# Fitting a nanobody to a helical site on a Galdieria protein

A tryptophan, the only one in the chain, sits among aromatic and charged side chains on the helices of the target, cytochrome-c oxidase-like protein isoform 1 from Galdieria. The binder is a 118-residue nanobody.

Target sequence: MKVENDVVQEDKESSNPVVDNYLSAKKRERCYEARDRYFLCLDNVERRNGRQASYDGVDCIEEYRQYTNHCLSSWVRYFNQQRKIAQSKPRDFVPKQNK

Starting nanobody: QVQLVESGGGLVQPGGSLRLSCAASGFSFQFYGMNWYRQVPGQGLEWVTSIFPPPTTEYADSVKGRFTVSRDNPKSTVSLQMNSLKPEDTGVYYCMAENIFRRREKHWGQGTQVTVSS

Predicted complex (target, then binder):
Amino acid sequence: MKVENDVVQEDKESSNPVVDNYLSAKKRERCYEARDRYFLCLDNVERRNGRQASYDGVDCIEEYRQYTNHCLSSWVRYFNQQRKIAQSKPRDFVPKQNK
Amino acid sequence: QVQLVESGGGLVQPGGSLRLSCAASGFSFQFYGMNWYRQVPGQGLEWVTSIFPPPTTEYADSVKGRFTVSRDNPKSTVSLQMNSLKPEDTGVYYCMAENIFRRREKHWGQGTQVTVSS
């Protein structure tokens, strides 16, 4: 299967392996930051409303836009699923054992 | 205790193949992105490839089409199949694990030597 993300992420003018490593890691960091801001916003919505927030951009629309812009769609689906699982199994799924 | 142990390095002729393995312990492997780096003689540390959950692979241009990374979450291992090896692939190969939720948590192995020479 073709890896579409690798093609889009790579700048042909930046073929230096050190530059490639920096750009890849920076893209991941942006995705993680946007994810964390979105999930924090969802946490606040759920606390205020006493119910689960939607994951479709109705709740926290600006954070949702940043999250889906910076993260691959497959990563968005995966991270959303992992948050849902963590909420049904409190604290057992958080990787606290690696310190 | 977190531990990463690389293996599978050795001496191989140009055009040959090697398969590296990295065995992980002490953490919930499924929540970590796994990376391969190499220290090439006379150069700095060079990123080679990554495999992150959900399974997404990325490769440095210099190894695309020749190297294949894979992972086995039940066995807590990541593997690097290296085909069509060139002398410039010579170096010490390290695996690095980074947590996909705790952004600052990174762990490094001790490395395995790969030498490609006639």
């Amino acid at each position: 299967m073709k890896v579409e993300n690798d093609v889009v992420q790579e700048d042909k003018e930046s073929s230096n392996p050190v530059v490639d490593n920096y750009l890849s890691a920076k893209k991941r960091e942006r995705c993680y930051e946007a994810r964390d801001r979105y999930f924090l916003c969802l946490d606040n919505v759920e606390r205020r409303n006493g119910r689960q927030a939607s994951y479709d951009g109705v709740d926290c629309i600006e954070e949702y836009r940043q999250y889906t812009n910076h993260c691959l769609s497959s990563w968005v689906r995966y991270f959303n699923q992992q948050r849902k699982i963590a909420q049904s199994k409190p604290r057992d799924f958080v990787p606290k054992q690696n310190k | 205790q977190v531990q990463l142990v690389e293996s599978g390095g050795g001496l191989v002729q140009p055009g040959g193949s090697l398969r590296l393995s990295c065995a992980a312990s002490g953490f919930s492997f499924q929540f970590y992105g796994m990376n391969w780096y190499r220290q090439v003689p006379g150069q700095g540390l060079e990123w080679v490839t990554s495999i992150f959950p959900p399974p997404t692979t990325e490769y440095a241009d210099s190894v695309k089409g020749r190297f294949t990374v894979s992972r086995d979450n039940p066995k807590s291992t990541v593997s690097l199949q290296m085909n069509s090896l060139k002398p410039e692939d010579t170096g010490v190969y390290y695996c690095m694990a980074e947590n996909i939720f705790r952004r600052r948590e990174k762990h490094w192995g001790q490395g395995t030597q790969v030498t490609v020479s006639s």

All structures and changes in binding here come from computation, not experiment. Numbering runs sequentially along each chain and follows no antibody scheme. Each candidate makes its substitutions in the best design so far, is compared with it, and replaces it only if predicted to bind more strongly.

## The binder's CDR1

What does Y32F do in CDR1? The candidate is expected to be a stronger binder, and F32 is kept. The starting nanobody cannot be placed reliably on the target, whereas this one can. Yet F32 makes no lasting contact, so the contacts do not explain why removing a hydroxyl helps.

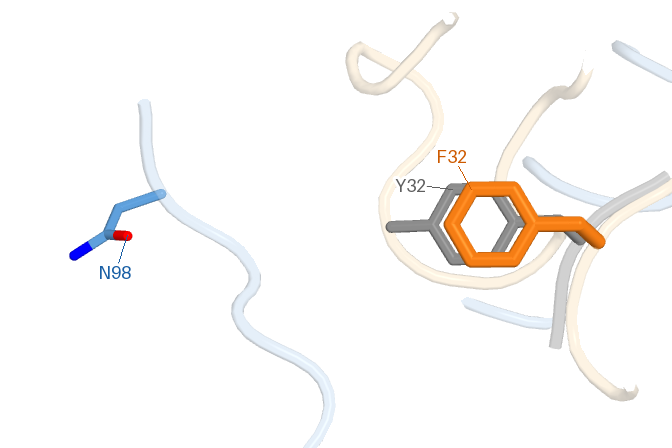
Y32F near target N98, with the old side chain gray, the new one orange and target residues blue. Throughout, dashed lines are the polar contacts of just the one model drawn; some don't hold up in repeat predictions, and the text doesn't count them.

## CDR2 and CDR3 at the target's aromatic patch

How does P54N/F101L fare? It is expected to be a much weaker binder. In CDR2, P54 rests against target W75 and Y78, while F101 in CDR3 lies against target F79, Q82 and F93. The candidate has no dependable pose. Both substitutions remove a ring from the interface, and their effects cannot be separated.

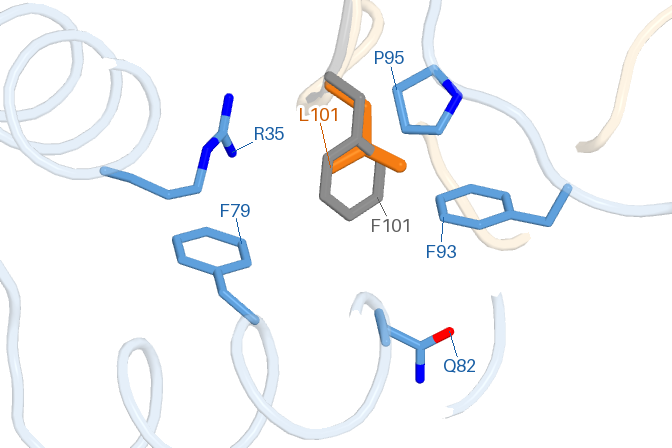
F101L overlaid on the earlier pose, with target R35, F79, Q82, F93 and P95.

What follows from F52Q in CDR2? A far weaker binder is expected. F52 packs against target R28 and W75, and with glutamine no clear binding position emerges. A flexible amide is probably a poor replacement for a flat ring beside arginine and tryptophan.

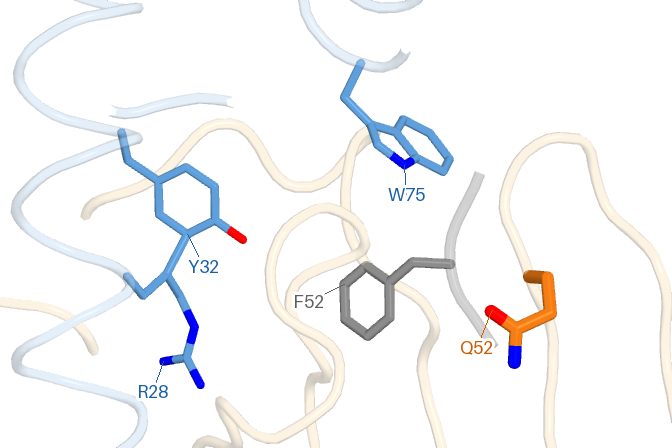
F52Q with target R28, Y32 and W75.

And F52I, which keeps the position hydrophobic? This too is expected to be a much weaker binder, and its placement is uncertain. Greasiness alone seems insufficient against target R28 and W75, perhaps because branched isoleucine has no aromatic face.

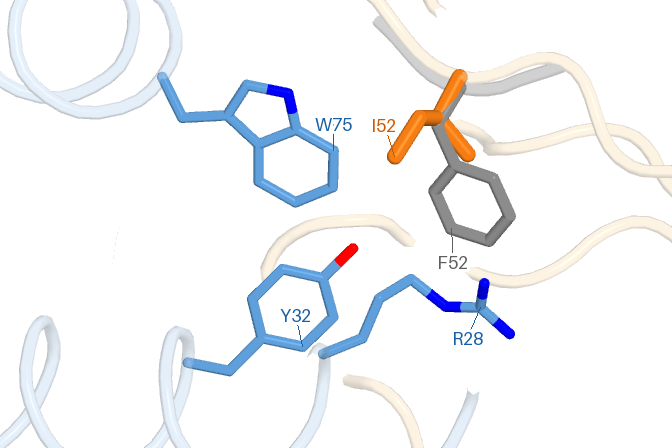
F52I laid over the earlier pose, beside target R28, Y32 and W75.

What happens with F31S/F52I? Again the expectation is a far weaker binder. F31 in CDR1 touches target Q82 and F93, but the candidate settles nowhere convincingly. Since F52I has that effect alone, little can be learned about the serine.

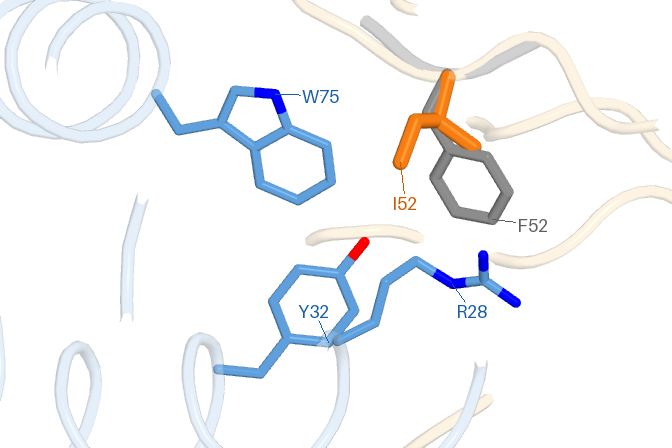
The F52I half of the pair on the earlier pose, with target R28, Y32 and W75.

How does CDR3 respond to I100Y? The result is expected to be a much weaker binder. I100 leans on target Y78 and hydrogen-bonds to target R35 through a backbone interaction. With tyrosine the pose becomes unreliable, possibly because the ring is too bulky for this spot.

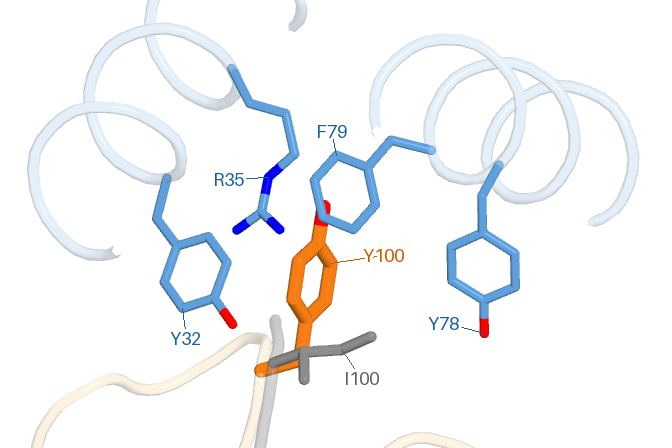
I100Y superimposed on the earlier pose, among target Y32, R35, Y78 and F79.

What about F31L/I100V? This candidate is expected to be a stronger binder, and both substitutions carry forward. L31 still meets target Q82 but gives up F93. V100 retains the backbone bond to target R35 and packs against target Y32 and F79 in place of Y78.

The nanobody also shifts, so that its Q30 gains a backbone hydrogen bond to target Y78 and its R103 nears the similarly charged target R35. Smaller hydrophobic side chains may let the loops seat better, though this pair cannot show which matters more.

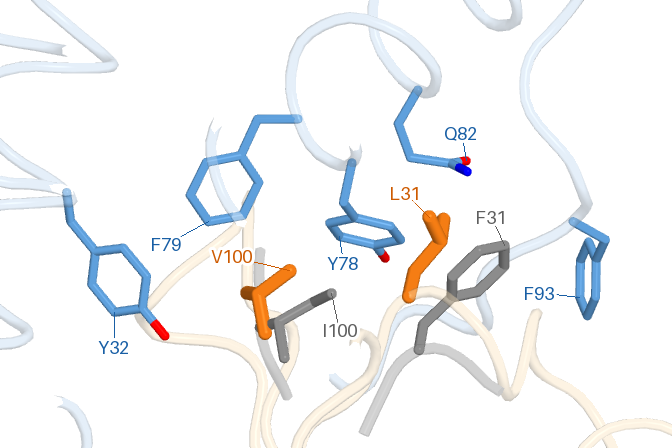
F31L/I100V with target Y32, Y78, F79, Q82 and F93.

Where does F52Y lead? It is expected to give a far weaker binder, with no trustworthy pose. Tyrosine preserves the ring that meets target R28 and W75, so aromaticity is not enough either. The added hydroxyl may lack room or a polar partner.

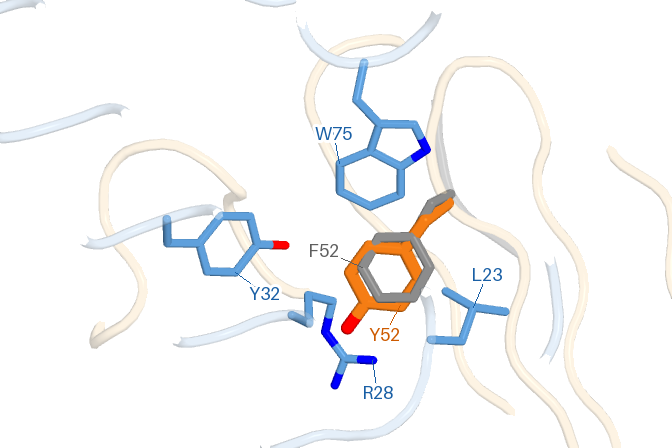
F52Y placed on the earlier pose, near target L23, R28, Y32 and W75.

## Loop positions around the interface

What is the effect of E105I in CDR3? The candidate is expected to be a much weaker binder. E105 has no persistent contact with the target, yet with isoleucine the complex cannot be modelled with confidence. The contacts offer no explanation, although the glutamate might support the loop's shape.

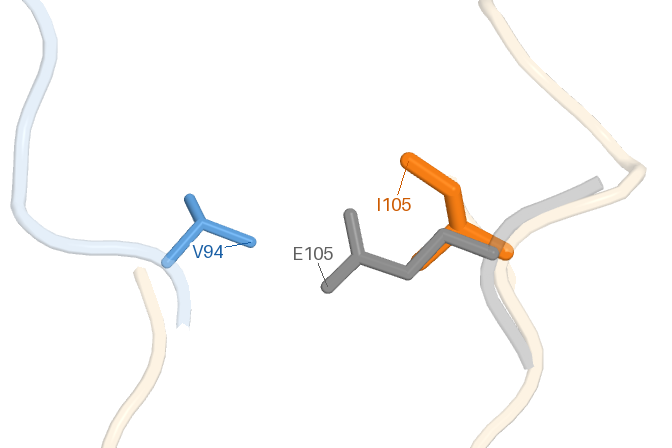
E105I overlaid on the earlier pose, with target V94.

How about G26E in CDR1? It is expected to be about as strong a binder as the best design so far, so G26 stays. The pose moves, but neither residue holds a contact with the target, and the new charge finds no steady partner.

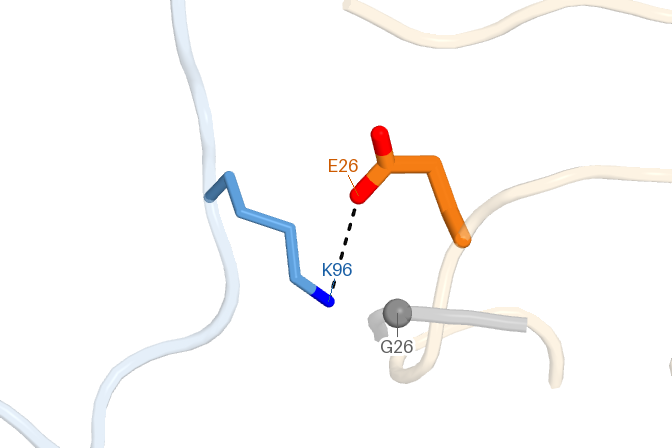
G26E with target K96.

## The middle of CDR3

What does F101N do? A much weaker binder is expected. By now F101 nestles among target R35, Y78, F79 and Q82, and asparagine leaves the nanobody without a clear pose. A small polar side chain presumably cannot cover this broad, partly aromatic surface.

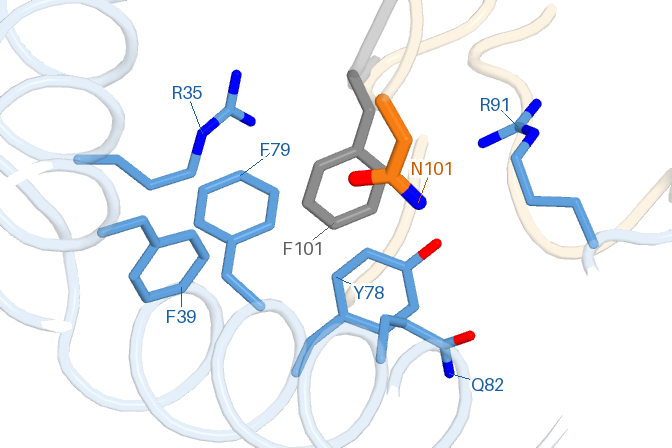
F101N on the earlier pose, among target R35, F39, Y78, F79, Q82 and R91.

How does F101L/R103Q compare? It is expected to be a far weaker binder, again with no reliable placement. Besides losing the F101 ring, it removes an arginine that forms salt bridges with target E29 and D36 and rests on target Y32, despite lying near the positive R35. Either loss could be responsible.

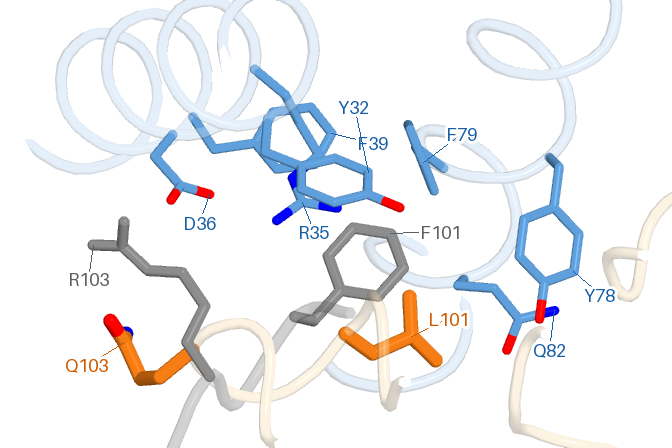
F101L/R103Q with target Y32, R35, D36, F39, Y78, F79 and Q82.

What comes of S28T/V100D? The pair is expected to make a much weaker binder, and no firm pose is found. S28 in CDR1 only grazes target D92, while V100 sits against target Y32 and F79 and keeps its backbone bond to R35. A charge among those rings is the likelier cause, but the pair does not isolate it.

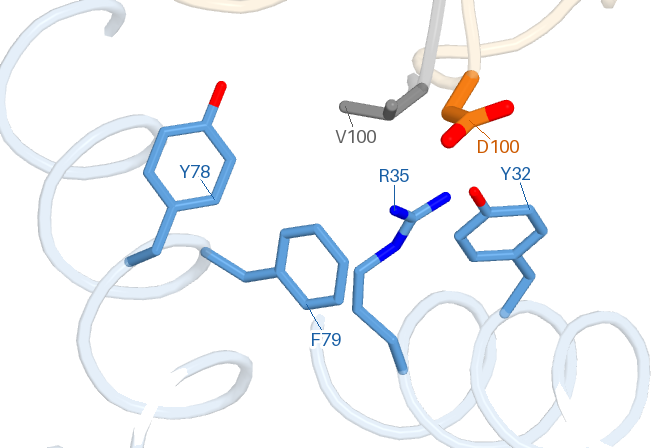
V100D laid over the earlier pose, with target Y32, R35, Y78 and F79.

## CDR2 around target W75

What happens with F52T? It is expected to be a far weaker binder, with an uncertain pose. Threonine is probably too short to span target R28 and W75. Together with glutamine, isoleucine and tyrosine, it suggests that this spot needs both the shape and the nonpolar character of phenylalanine.

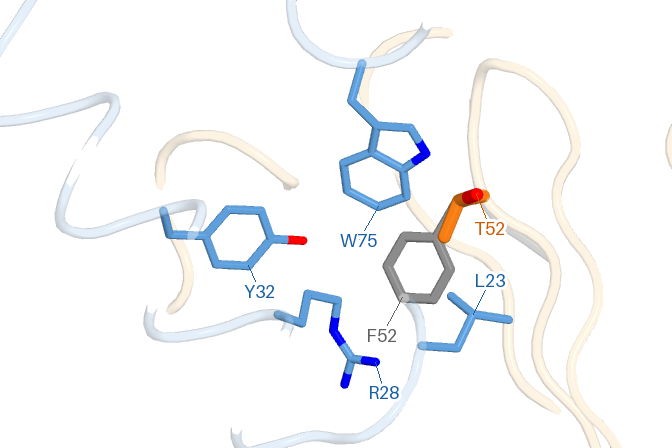
F52T superimposed on the earlier pose, beside target L23, R28, Y32 and W75.

And P55G, in the same loop? The candidate is expected to be a much stronger binder and becomes the best design so far. Neither proline nor glycine steadily touches the target, but the nanobody repositions and its V100 gains packing with target Y78.

Binder T56 stops packing against target W75, though it has a hydrogen bond to that residue in the new pose. Binder R103 moves away from target R35 and loses its salt bridge with D36. Ending a run of three prolines with flexible glycine may let CDR2 relax into a better fit.

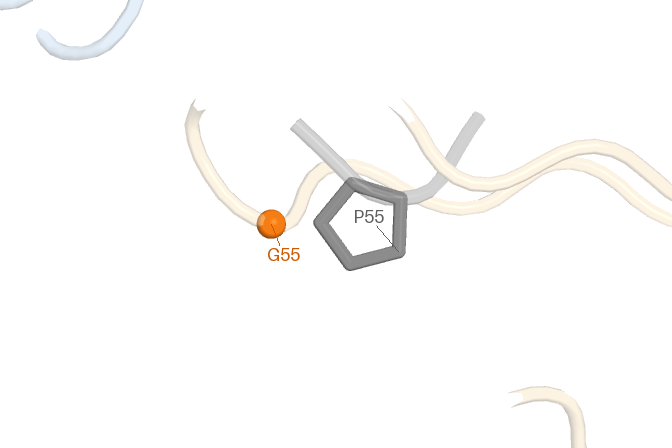
P55G, with no target residue close enough to be drawn.

What does T56R bring? The expected result is a much weaker binder. T56 hydrogen-bonds to target W75, and with arginine no convincing pose remains. The long, positive side chain may disrupt that bond or be repelled by target R28.

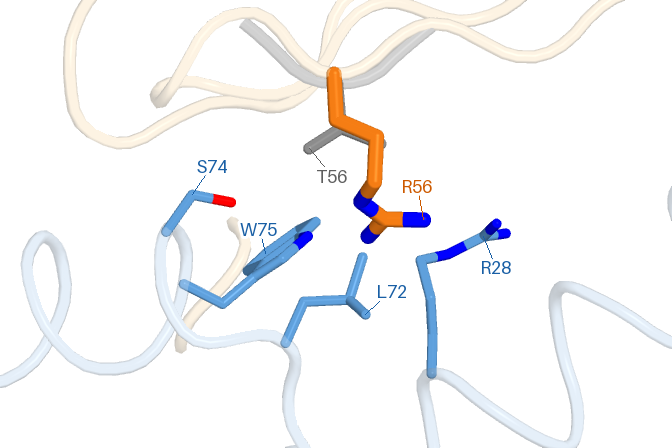
T56R on the earlier pose, with target R28, L72, S74 and W75.

## CDR1 and CDR3 near target Y78 and Q82

How does the reversal L31F fare? It is expected to be a weaker binder. Phenylalanine keeps the contact with target Q82 and adds P95, but the pose shifts. Binder P53 gains target W75, R103 returns to target D36 and the like-charged R35, and D61 leaves the like-charged target D20.

Meanwhile, T56 loses its hydrogen bond to target W75, and V100 loses target Y78. The larger ring seems to gain contact at the edge at the expense of the centre.

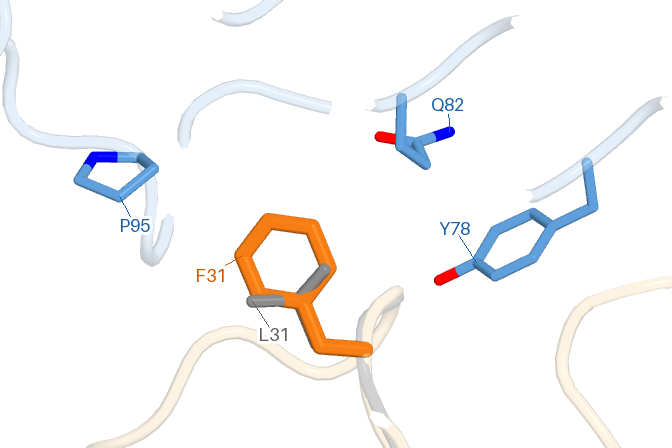
L31F with the old binder laid onto the new pose, beside target Y78, Q82 and P95.

What does V100D do alone? It is expected to give a far weaker binder. V100 now packs against target Y32 and Y78, with its backbone bond to R35 intact, and the aspartate variant cannot be placed reliably. Burying a carboxylate between rings is probably too costly, even with an arginine nearby.

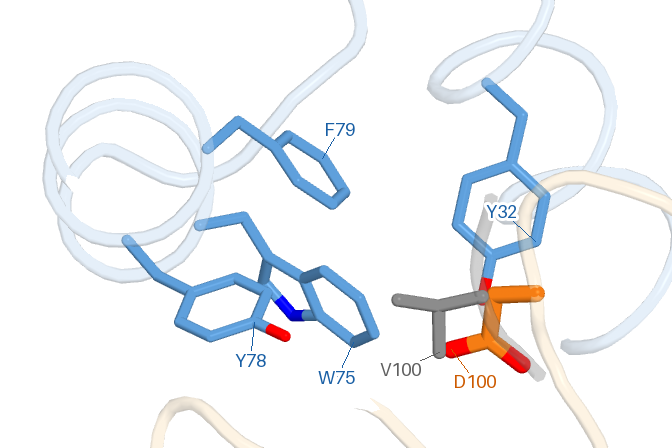
V100D overlaid on the earlier pose, among target Y32, W75, Y78 and F79.

## What this target wants

The best design overall carries F31L/Y32F/P55G/I100V. It is expected to be a much stronger binder than the starting nanobody, and its interface is modelled with moderate confidence.

Final nanobody: QVQLVESGGGLVQPGGSLRLSCAASGFSFQLFGMNWYRQVPGQGLEWVTSIFPPGTTEYADSVKGRFTVSRDNPKSTVSLQMNSLKPEDTGVYYCMAENVFRRREKHWGQGTQVTVSS

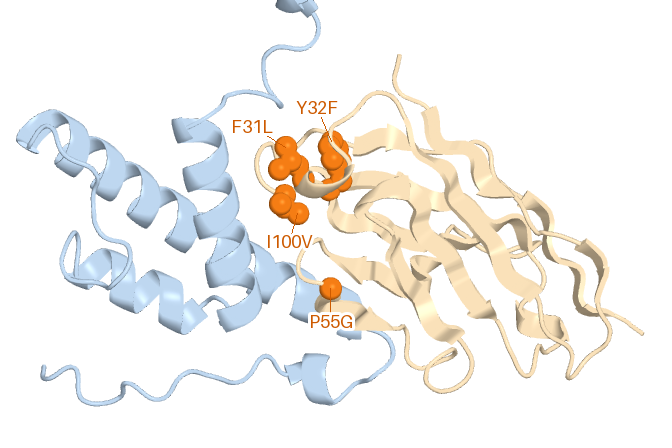
The final complex, with the target pale blue, the binder pale orange and side chains that differ from the start as orange spheres.

The predictions favor two phenylalanine anchors on the binder: F52 against target R28 and W75, and F101 against target R35, Y78, F79 and Q82. They also favor a compact hydrophobic residue at binder position 100, leucine at 31, phenylalanine at 32, glycine at 55, and threonine at 56 to bond with target W75.

In the model, binder P53 and P54 cover target Y78, with P54 also reaching S74 and W75, and framework W47 rests on target N21. Salt bridges join binder E58 to target R28 and binder R103 to target E29. None of these binder positions is tested alone.

The predictions argue against replacing either anchor, even with tyrosine at 52, and against a large ring or negative charge at 100, arginine at 56 or isoleucine at 105. Positions with no steady target contact can still change predicted binding greatly, so they deserve the same care.